A phenylalanine sits in a surface loop of our target, flanked by alanines, a proline and a methionine, with a helix close by. The target is an ATP-binding protein from Verrucomicrobiota, possibly just one domain of it, and the binder is a nanobody. Every structure and outcome we will see is computed, not measured, and may be mistaken.

Here is the target: MAATAAYTIQGTLPELSRVAALMTSFLEEQETPPAAVFAANLALEEIVTNTIKYGLFPEVHPGISITVHALADQVELVIEDEAAAFDPFAMETPDTSIPLAERQVGGLGIHLIRNMLDTFSYERSGKRNIIRLTKRFS

And here is the starting nanobody: EVQLVESGGGLVQAGGSLGLSCSASGLTFSNWNMGWYRQAPGKQREFVARIDIAGDTYYADTVKGRFTISRDNAKNTVYLQMNSLKPEDTAVYYCSSVNYGVGEYWGQGTLVTVSS

In silico complex, binder last:
């Protein structure tokens, strides 16, 4: 049986905390395995936090749309916004000439997403960012 | 190492124009959203303009219609053309760069003074 939840939030950290809790409750009601709930939460938290920090501006706070598909064998998470084009999966190669302790630590959560999710993609369609992630049950 | 170097700041009369540029090194420029912020004495740093990796531009309401941001990926350079300058535009202007996996870098700033 497939079930879908959809949320629209303002791009703020309190709103992210609220929707993360709603998504968790929804997935638990669908009996989604805990590992997939954790993966979905990690992806949601990392991606939306970075949209708030880098994709939005103080003068522009477009809404963020979050769609969660609870399927029989996977969870699909779709995150959309109209913020600046900002591909979370197009990572810069670190400058290894700088000691690790002095480098700006960024994108560590994206490395976790790459390790924990089965698929992830970014698309820019017009002025809309669309991020799609899946976690399959094994 | 990532370095952002602003240039073009100076003294200009109200109503005049000034062009700023920011040269970037140590990064794959086309993967970075570029922008300008400014900080007037005694005030917090505020957003001025941004140009993203798709080439879309964004402006603070206070500068819309007067300022134009552009980028030249072949030259690793972002520009800010400032027209119809007002004394309220007096500030240190900072170049910024943002990449999701890395975060933000800032230039050292260039002073723009607009006299009445």
């Amino acid at each position: 049986m497939a079930a879908t939840a959809a949320y629209t939030i303002q791009g703020t950290l309190p709103e992210l905390s609220r929707v993360a809790a709603l998504m968790t409750s929804f997935l638990e009601e669908q009996e989604t395995p805990p590992a997939a709930v954790f993966a979905a939460n990690l992806a949601l938290e990392e991606i939306v936090t970075n949209t708030i920090k880098y994709g939005l501006f103080p003068e522009v706070h477009p809404g963020i749309s979050i769609t969660v598909h609870a399927l029989a064998d996977q969870v699909e998470l779709v995150i959309e916004d109209e913020a600046a084009a900002f591909d979370p999966f197009a990572m810069e190669t670190p400058d290894t000439s700088i000691p690790l302790a002095e480098r700006q630590v960024g994108g560590l959560g994206i490395h976790l997403i790459r390790n924990m999710l089965d698929t992830f993609s970014y698309e820019r369609s017009g002025k809309r960012n669309i991020i799609r992630l899946t976690k399959r049950f094994s | 190492e990532v370095q952002l170097v602003e240039s073009g700041g100076g003294l200009v009369q109200a109503g005049g124009s000034l062009g700023l540029s920011c040269s970037a090194s140590g990064l794959t420029f086309s993967n970075w959203n570029m922008g300008w912020y400014r900080q007037a004495p005694g005030k917090q740093r505020e957003f001025v303009a941004r140009i993203d990796i798709a080439g879309d531009t964004y402006y603070a309401d206070t500068v819309k219609g007067r300022f134009t941001i552009s980028r030249d990926n072949a030259k690793n350079t972002v520009y800010l053309q400032m027209n119809s300058l007002k004394p309220e535009d007096t500030a240190v202007y900072y170049c910024s760069s943002v990449n999701y996996g890395v975060g933000e870098y800032w230039g050292q700033g260039t002073l723009v003074t607009v006299s009445s």

We number straight along each chain, without an antibody scheme. Each candidate is built on the running best and compared with it.

## Tyrosine 58

We begin with Y58D, in the binder's CDR2. The tyrosine lies against the target's Phe57 and Ala84 and hydrogen-bonds to its Arg124.

The complex is predicted to be less tight than the running best, and no reliable pose emerges. Aspartate might suit an arginine, but it is short and probably cannot replace the ring's packing.

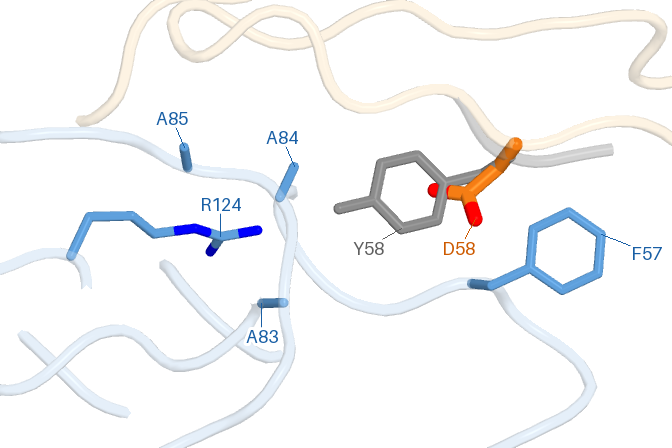
Y58D beside the target's Phe57, Ala84 and Arg124, with the old side chain gray, the new one orange and target residues blue. Here and below, any dashes link polar atoms that lie close in one sampled model; some don't hold up in repeat predictions, and the text doesn't count them.

## Asparagine 99

Next is N99V, in CDR3, where the asparagine only grazes the target's Phe86, Ala90, Met91 and Glu92.

Swap in valine and we get a weaker predicted binder, with an uncertain pose. Such light contacts explain little; perhaps branching next to the backbone disturbs the loop's shape.

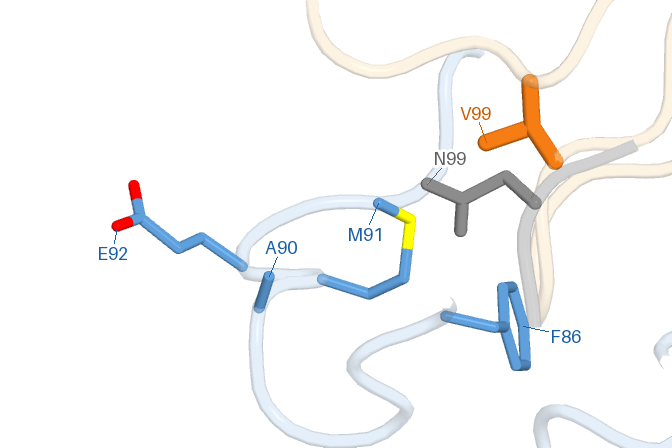
N99V with the target's Phe86, Ala90, Met91 and Glu92.

## Leucine 27

L27E puts a charge in CDR1, on a residue that just brushes the target's Glu92.

We can mark this as probably neutral for predicted binding, so the running best stands. The glutamate skims the target's Ile98. Binder Thr28 and Trp32 lose their contacts with Glu92, while Asn31, Ile53 and Val102 gain packing on the target's Ala90, Phe86 and Met91, respectively. The gains and losses may cancel.

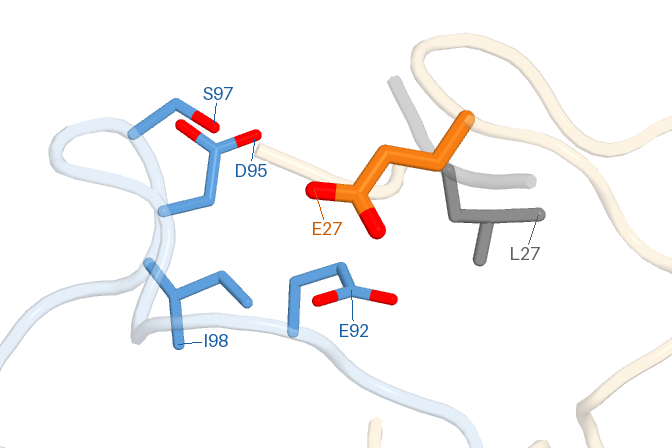
L27E near the target's Glu92 and Ile98.

## Arginine 50 and asparagine 99

This candidate combines R50Y and N99R. In CDR2, Arg50 hydrogen-bonds to the backbone of the target's Tyr54 and rests on Phe57; binder Asn99 lightly touches the loop around Met91.

In this variant, the modelled grip on the target is weaker, and its placement is unclear. Either change could be responsible.

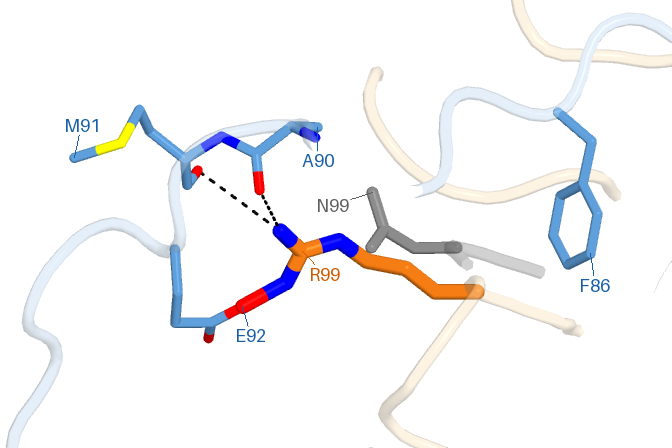
N99R with the target's Phe86, Ala90, Met91 and Glu92.

## Alanine 54

A54D changes a CDR2 residue that makes only glancing contact with the target's Ala85.

The change is predicted to be unfavorable, and gives no dependable pose. The contacts don't say why, though a third acid beside the binder's Asp52 and Asp56 might bring repulsion within the loop.

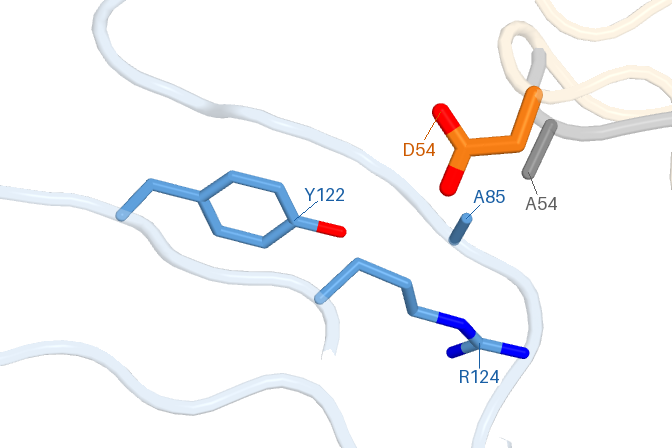
A54D near the target's Ala85, Tyr122 and Arg124.

## Asparagine 99 and glutamate 104

Now take N99H with E104Q, both in CDR3. Asn99 skirts the target's Phe86 loop, and Glu104 just reaches its Tyr54.

This complex is expected to be about as tight as the running best. The histidine hydrogen-bonds to the backbone of the target's Ala90 and leans on Glu92, the glutamine meets Tyr54, and binder Phe47 picks up the target's Pro58. Extra contacts need not improve a prediction, and we keep neither change.

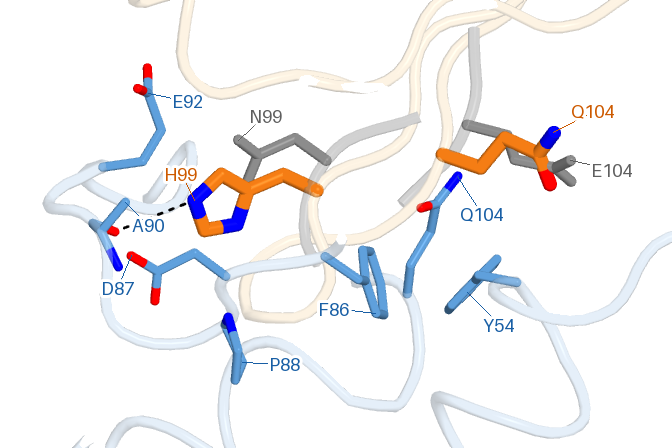
N99H and E104Q with the target's Tyr54, Ala90 and Glu92.

## Asparagine 99 and tyrosine 100

Here N99G comes with Y100F. Unlike its lightly engaged neighbor, Tyr100 sits among the target's Asn50, Phe86, Pro88 and Ile110, and hydrogen-bonds to the backbone of Glu46 and Ile47.

With these two in place, we have a stronger predicted binder, and both carry forward. Phe100 gives up the hydrogen bonds, keeps the packing and adds contact with Ile47. Binder Gly101 gains a backbone hydrogen bond to the target's Asn50, and Trp32 shifts from Glu92 to Met91. Glycine may let the loop settle, or the largely nonpolar pocket may prefer a plain ring; we cannot divide the credit.

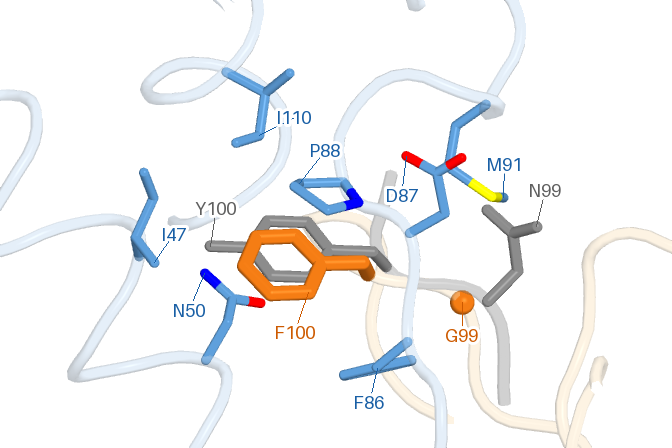
Y100F and N99G with the target's Ile47, Asn50, Phe86, Pro88 and Ile110.

## Aspartate 52

D52Y replaces a CDR2 residue that nestles against the target's Ala84 and Ala85 and hydrogen-bonds to the Ala85 backbone.

The prediction here is a much worse binder, with no trustworthy pose. A bulky ring probably cannot fit so close to the target's main chain, and it lacks the charge that paired with the target's Arg124 in the starting design.

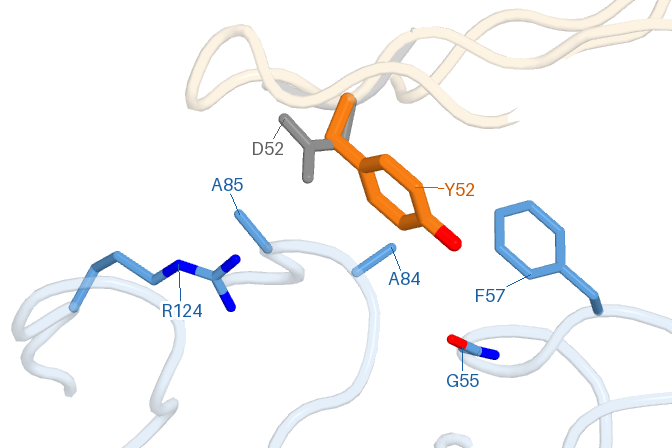
D52Y, laid onto the earlier design's pose, beside the target's Ala84, Ala85 and Arg124.

## Phenylalanine 100

F100S removes the CDR3 ring that contacts the target's Ile47, Asn50, Phe86, Pro88 and Ile110.

The serine variant is computed to hold the target less firmly, and it cannot be placed with confidence. A small polar side chain presumably leaves empty a pocket that either tyrosine or phenylalanine can fill.

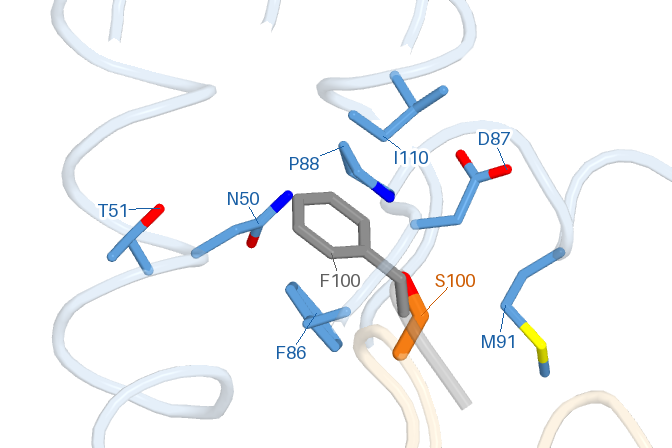
F100S among the target's Asn50, Phe86, Pro88 and Ile110.

## Arginine 50

R50H returns us to the binder arginine that touches the target's Phe57 and bonds to the backbone of Tyr54.

This is strongly favorable for predicted binding, and it becomes the running best. Histidine loses the hydrogen bond but stays on Phe57. Elsewhere, binder Asn31, Tyr58 and Phe100 gain contact with the target's Met91, Val60 and Asp87, respectively. A compact, mostly uncharged ring may let the surfaces seat better. The larger tyrosine was only tried alongside N99R, so we cannot generalize to other rings.

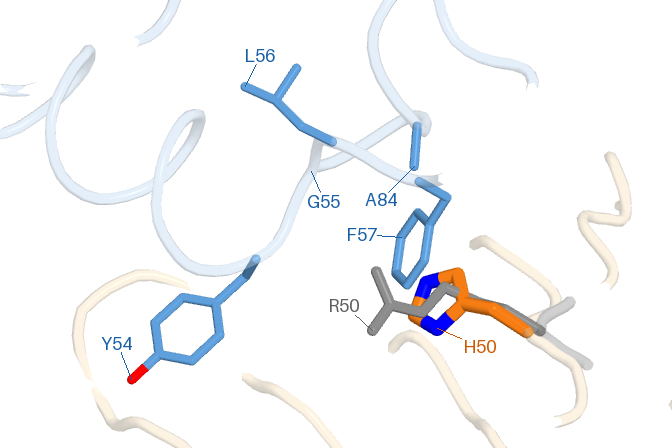
R50H with the target's Tyr54, Gly55 and Phe57.

## Valine 102

V102F enlarges a CDR3 residue that now scarcely reaches the target's Gly107.

The modelled complex is tighter than the running best, so the change stays. The new ring spreads across the target's Phe86, Pro88, Met91, Gly107 and Ile110, and binder Phe100 gains contact with Tyr54. Binder Asn33 and Val98 let go of Phe86, and Asn31 stops packing against Ala90. Covering a hydrophobic patch that valine was too short to fill likely outweighs those losses.

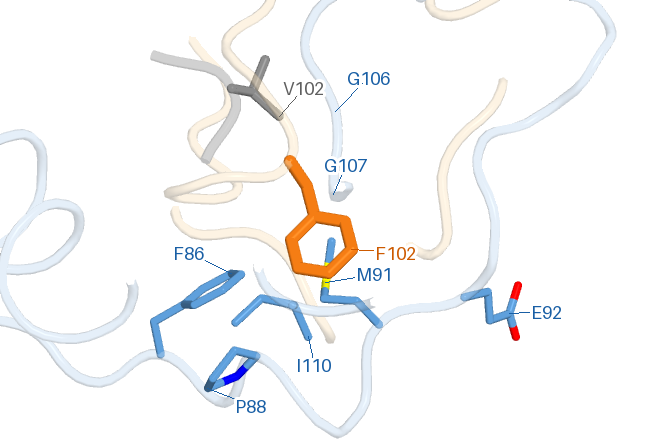
V102F with the target's Phe86, Pro88, Met91, Gly107 and Ile110.

## Tryptophan 32

Consider W32Y, in CDR1, where the tryptophan rests on the target's Met91.

Put tyrosine here and the binder ends up weaker in the prediction. It still touches Met91, so the difference may lie in how much of the methionine the smaller ring covers.

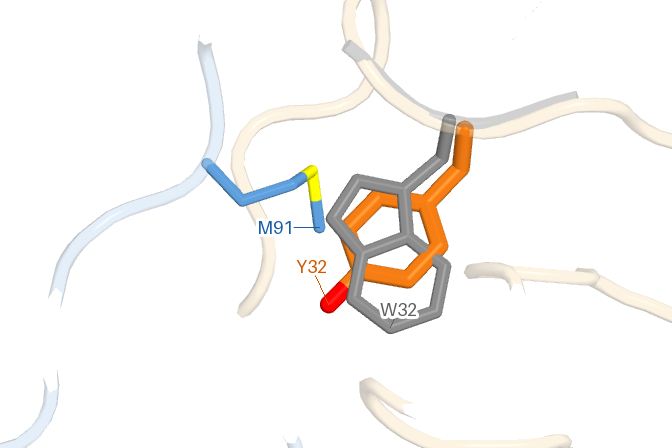
W32Y beside the target's Met91.

## Tryptophan 32 again

W32S replaces that same ring over the target's Met91 with a small hydroxyl-bearing side chain.

We can expect a far poorer binder, and no convincing pose appears. Tryptophan, tyrosine and serine fall in order of size, which suggests that broad nonpolar surface matters here.

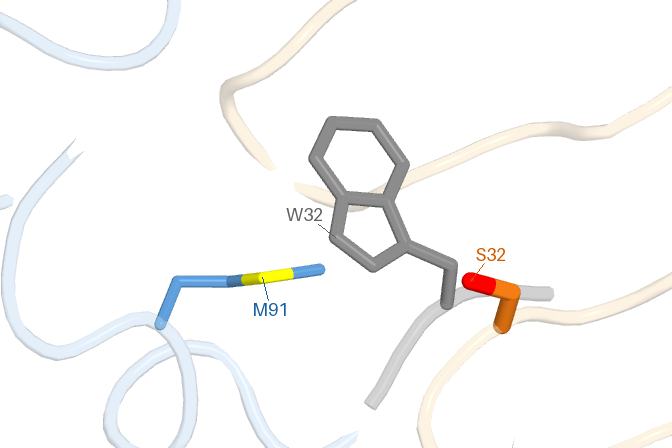
W32S beside the target's Met91.

## Aspartate 56 and glutamate 104

D56Y and E104Y turn two binder acids into rings. Asp56, in CDR2, forms a salt bridge with the target's Arg124, while Glu104 only brushes Tyr54.

In this variant, the predicted association is much weaker, and the pose is unresolved. Losing the salt bridge is a plausible cause, but crowding at position 104 could also contribute.

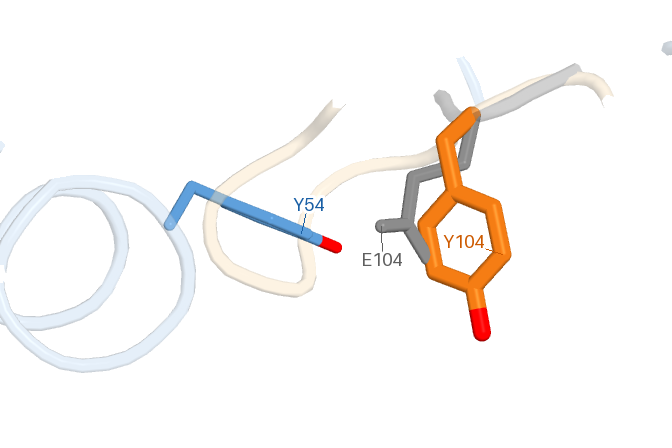
E104Y, laid onto the earlier design's pose, near the target's Tyr54.

## Isoleucine 53 and glycine 99

This candidate pairs I53V with G99F. In CDR2, Ile53 lies along the target's Ala85, Phe86 and Asp87; binder Gly99 makes faint contact with Phe86 and Met91.

The pair is strongly unfavorable for computed binding. Valine retains only Ala85, and the new phenylalanine sits on Met91. Binder Trp32 moves from Met91 to the target's Ile98, Phe102 loses Phe86, and Asp52 loses its salt bridge to Arg124. The added ring may displace better-placed neighbors, although the shortened side chain at 53 could share the blame.

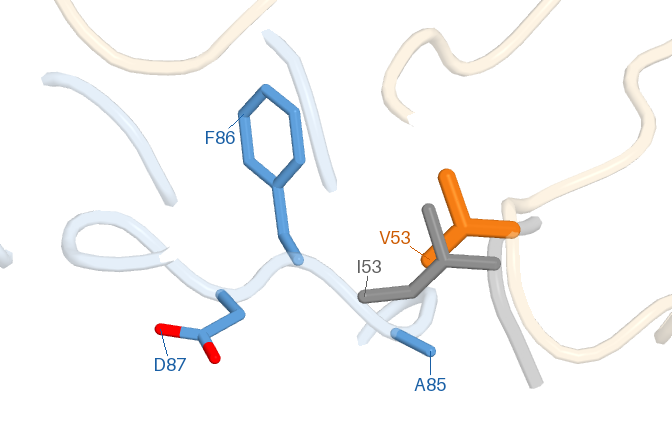
I53V with the target's Ala85, Phe86 and Asp87.

## Asparagine 33 and valine 98

Now we have N33Y with V98L. In CDR1, Asn33 hydrogen-bonds to the backbone of the target's Ala85, and in CDR3, Val98 sits against its Tyr54.

The complex is predicted to be far looser than the running best, with no settled pose. Both changes add bulk where contact already exists, and one probably breaks a hydrogen bond, but their effects cannot be separated.

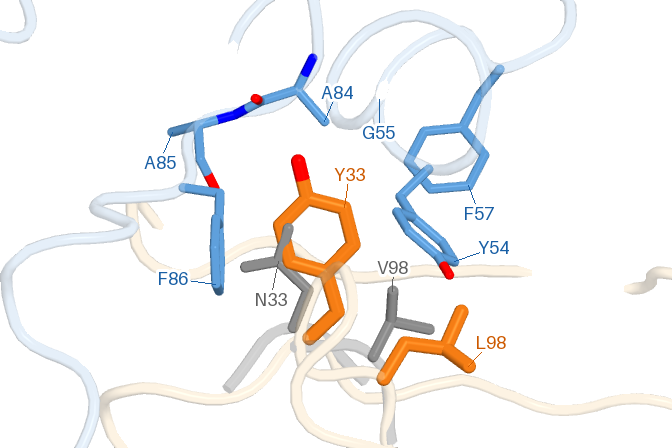
N33Y and V98L with the target's Tyr54, Ala85 and Phe86.

## What this target wants

The best design overall carries R50H, N99G, Y100F and V102F. It is predicted to bind far better than the start, with a confidently modelled interface.

Here is its sequence: EVQLVESGGGLVQAGGSLGLSCSASGLTFSNWNMGWYRQAPGKQREFVAHIDIAGDTYYADTVKGRFTISRDNAKNTVYLQMNSLKPEDTAVYYCSSVGFGFGEYWGQGTLVTVSS

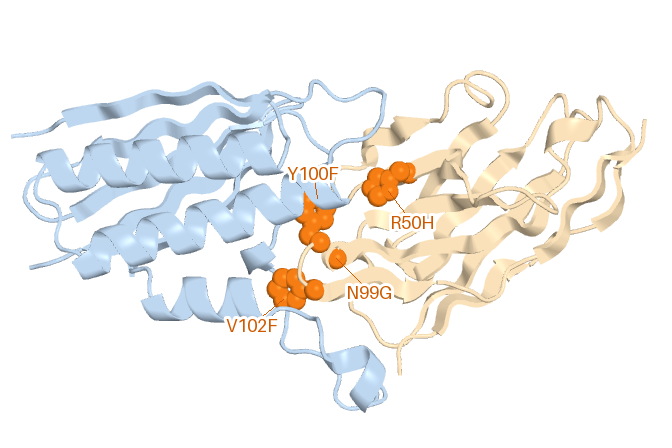
The whole final complex, with the target pale blue, the binder pale orange and the side chains that differ from the start as orange spheres.

The predictions favor aromatic coverage around the target's Phe86. Binder Phe100 ends up against Asn50, Tyr54, Gly55 and Phe86, and Phe102 covers the patch formed by Phe86, Pro88, Met91 and Ile110. Between those rings, Gly101 makes a backbone hydrogen bond with the target's Gly107. At binder position 32, they favor a full-sized tryptophan over Met91.

Around the target's Phe57, they favor a compact histidine at binder position 50 and a tyrosine at 58, with framework Phe47 also making contact. Near the target's Ala85 and Arg124, they favor the small, acidic Asp52. Binder Asn33, Ile53, Asp56 and Val98 also look worth keeping, as does Gly99, though the evidence for each comes from paired changes.

The predictions argue against shrinking the rings at 32, 58 or 100, forcing a ring into 52, adding an acid at 54, or placing valine at 99. They favor added bulk where a hydrophobic patch lies within reach and uncovered, and small polar side chains where the binder already meets the target's backbone.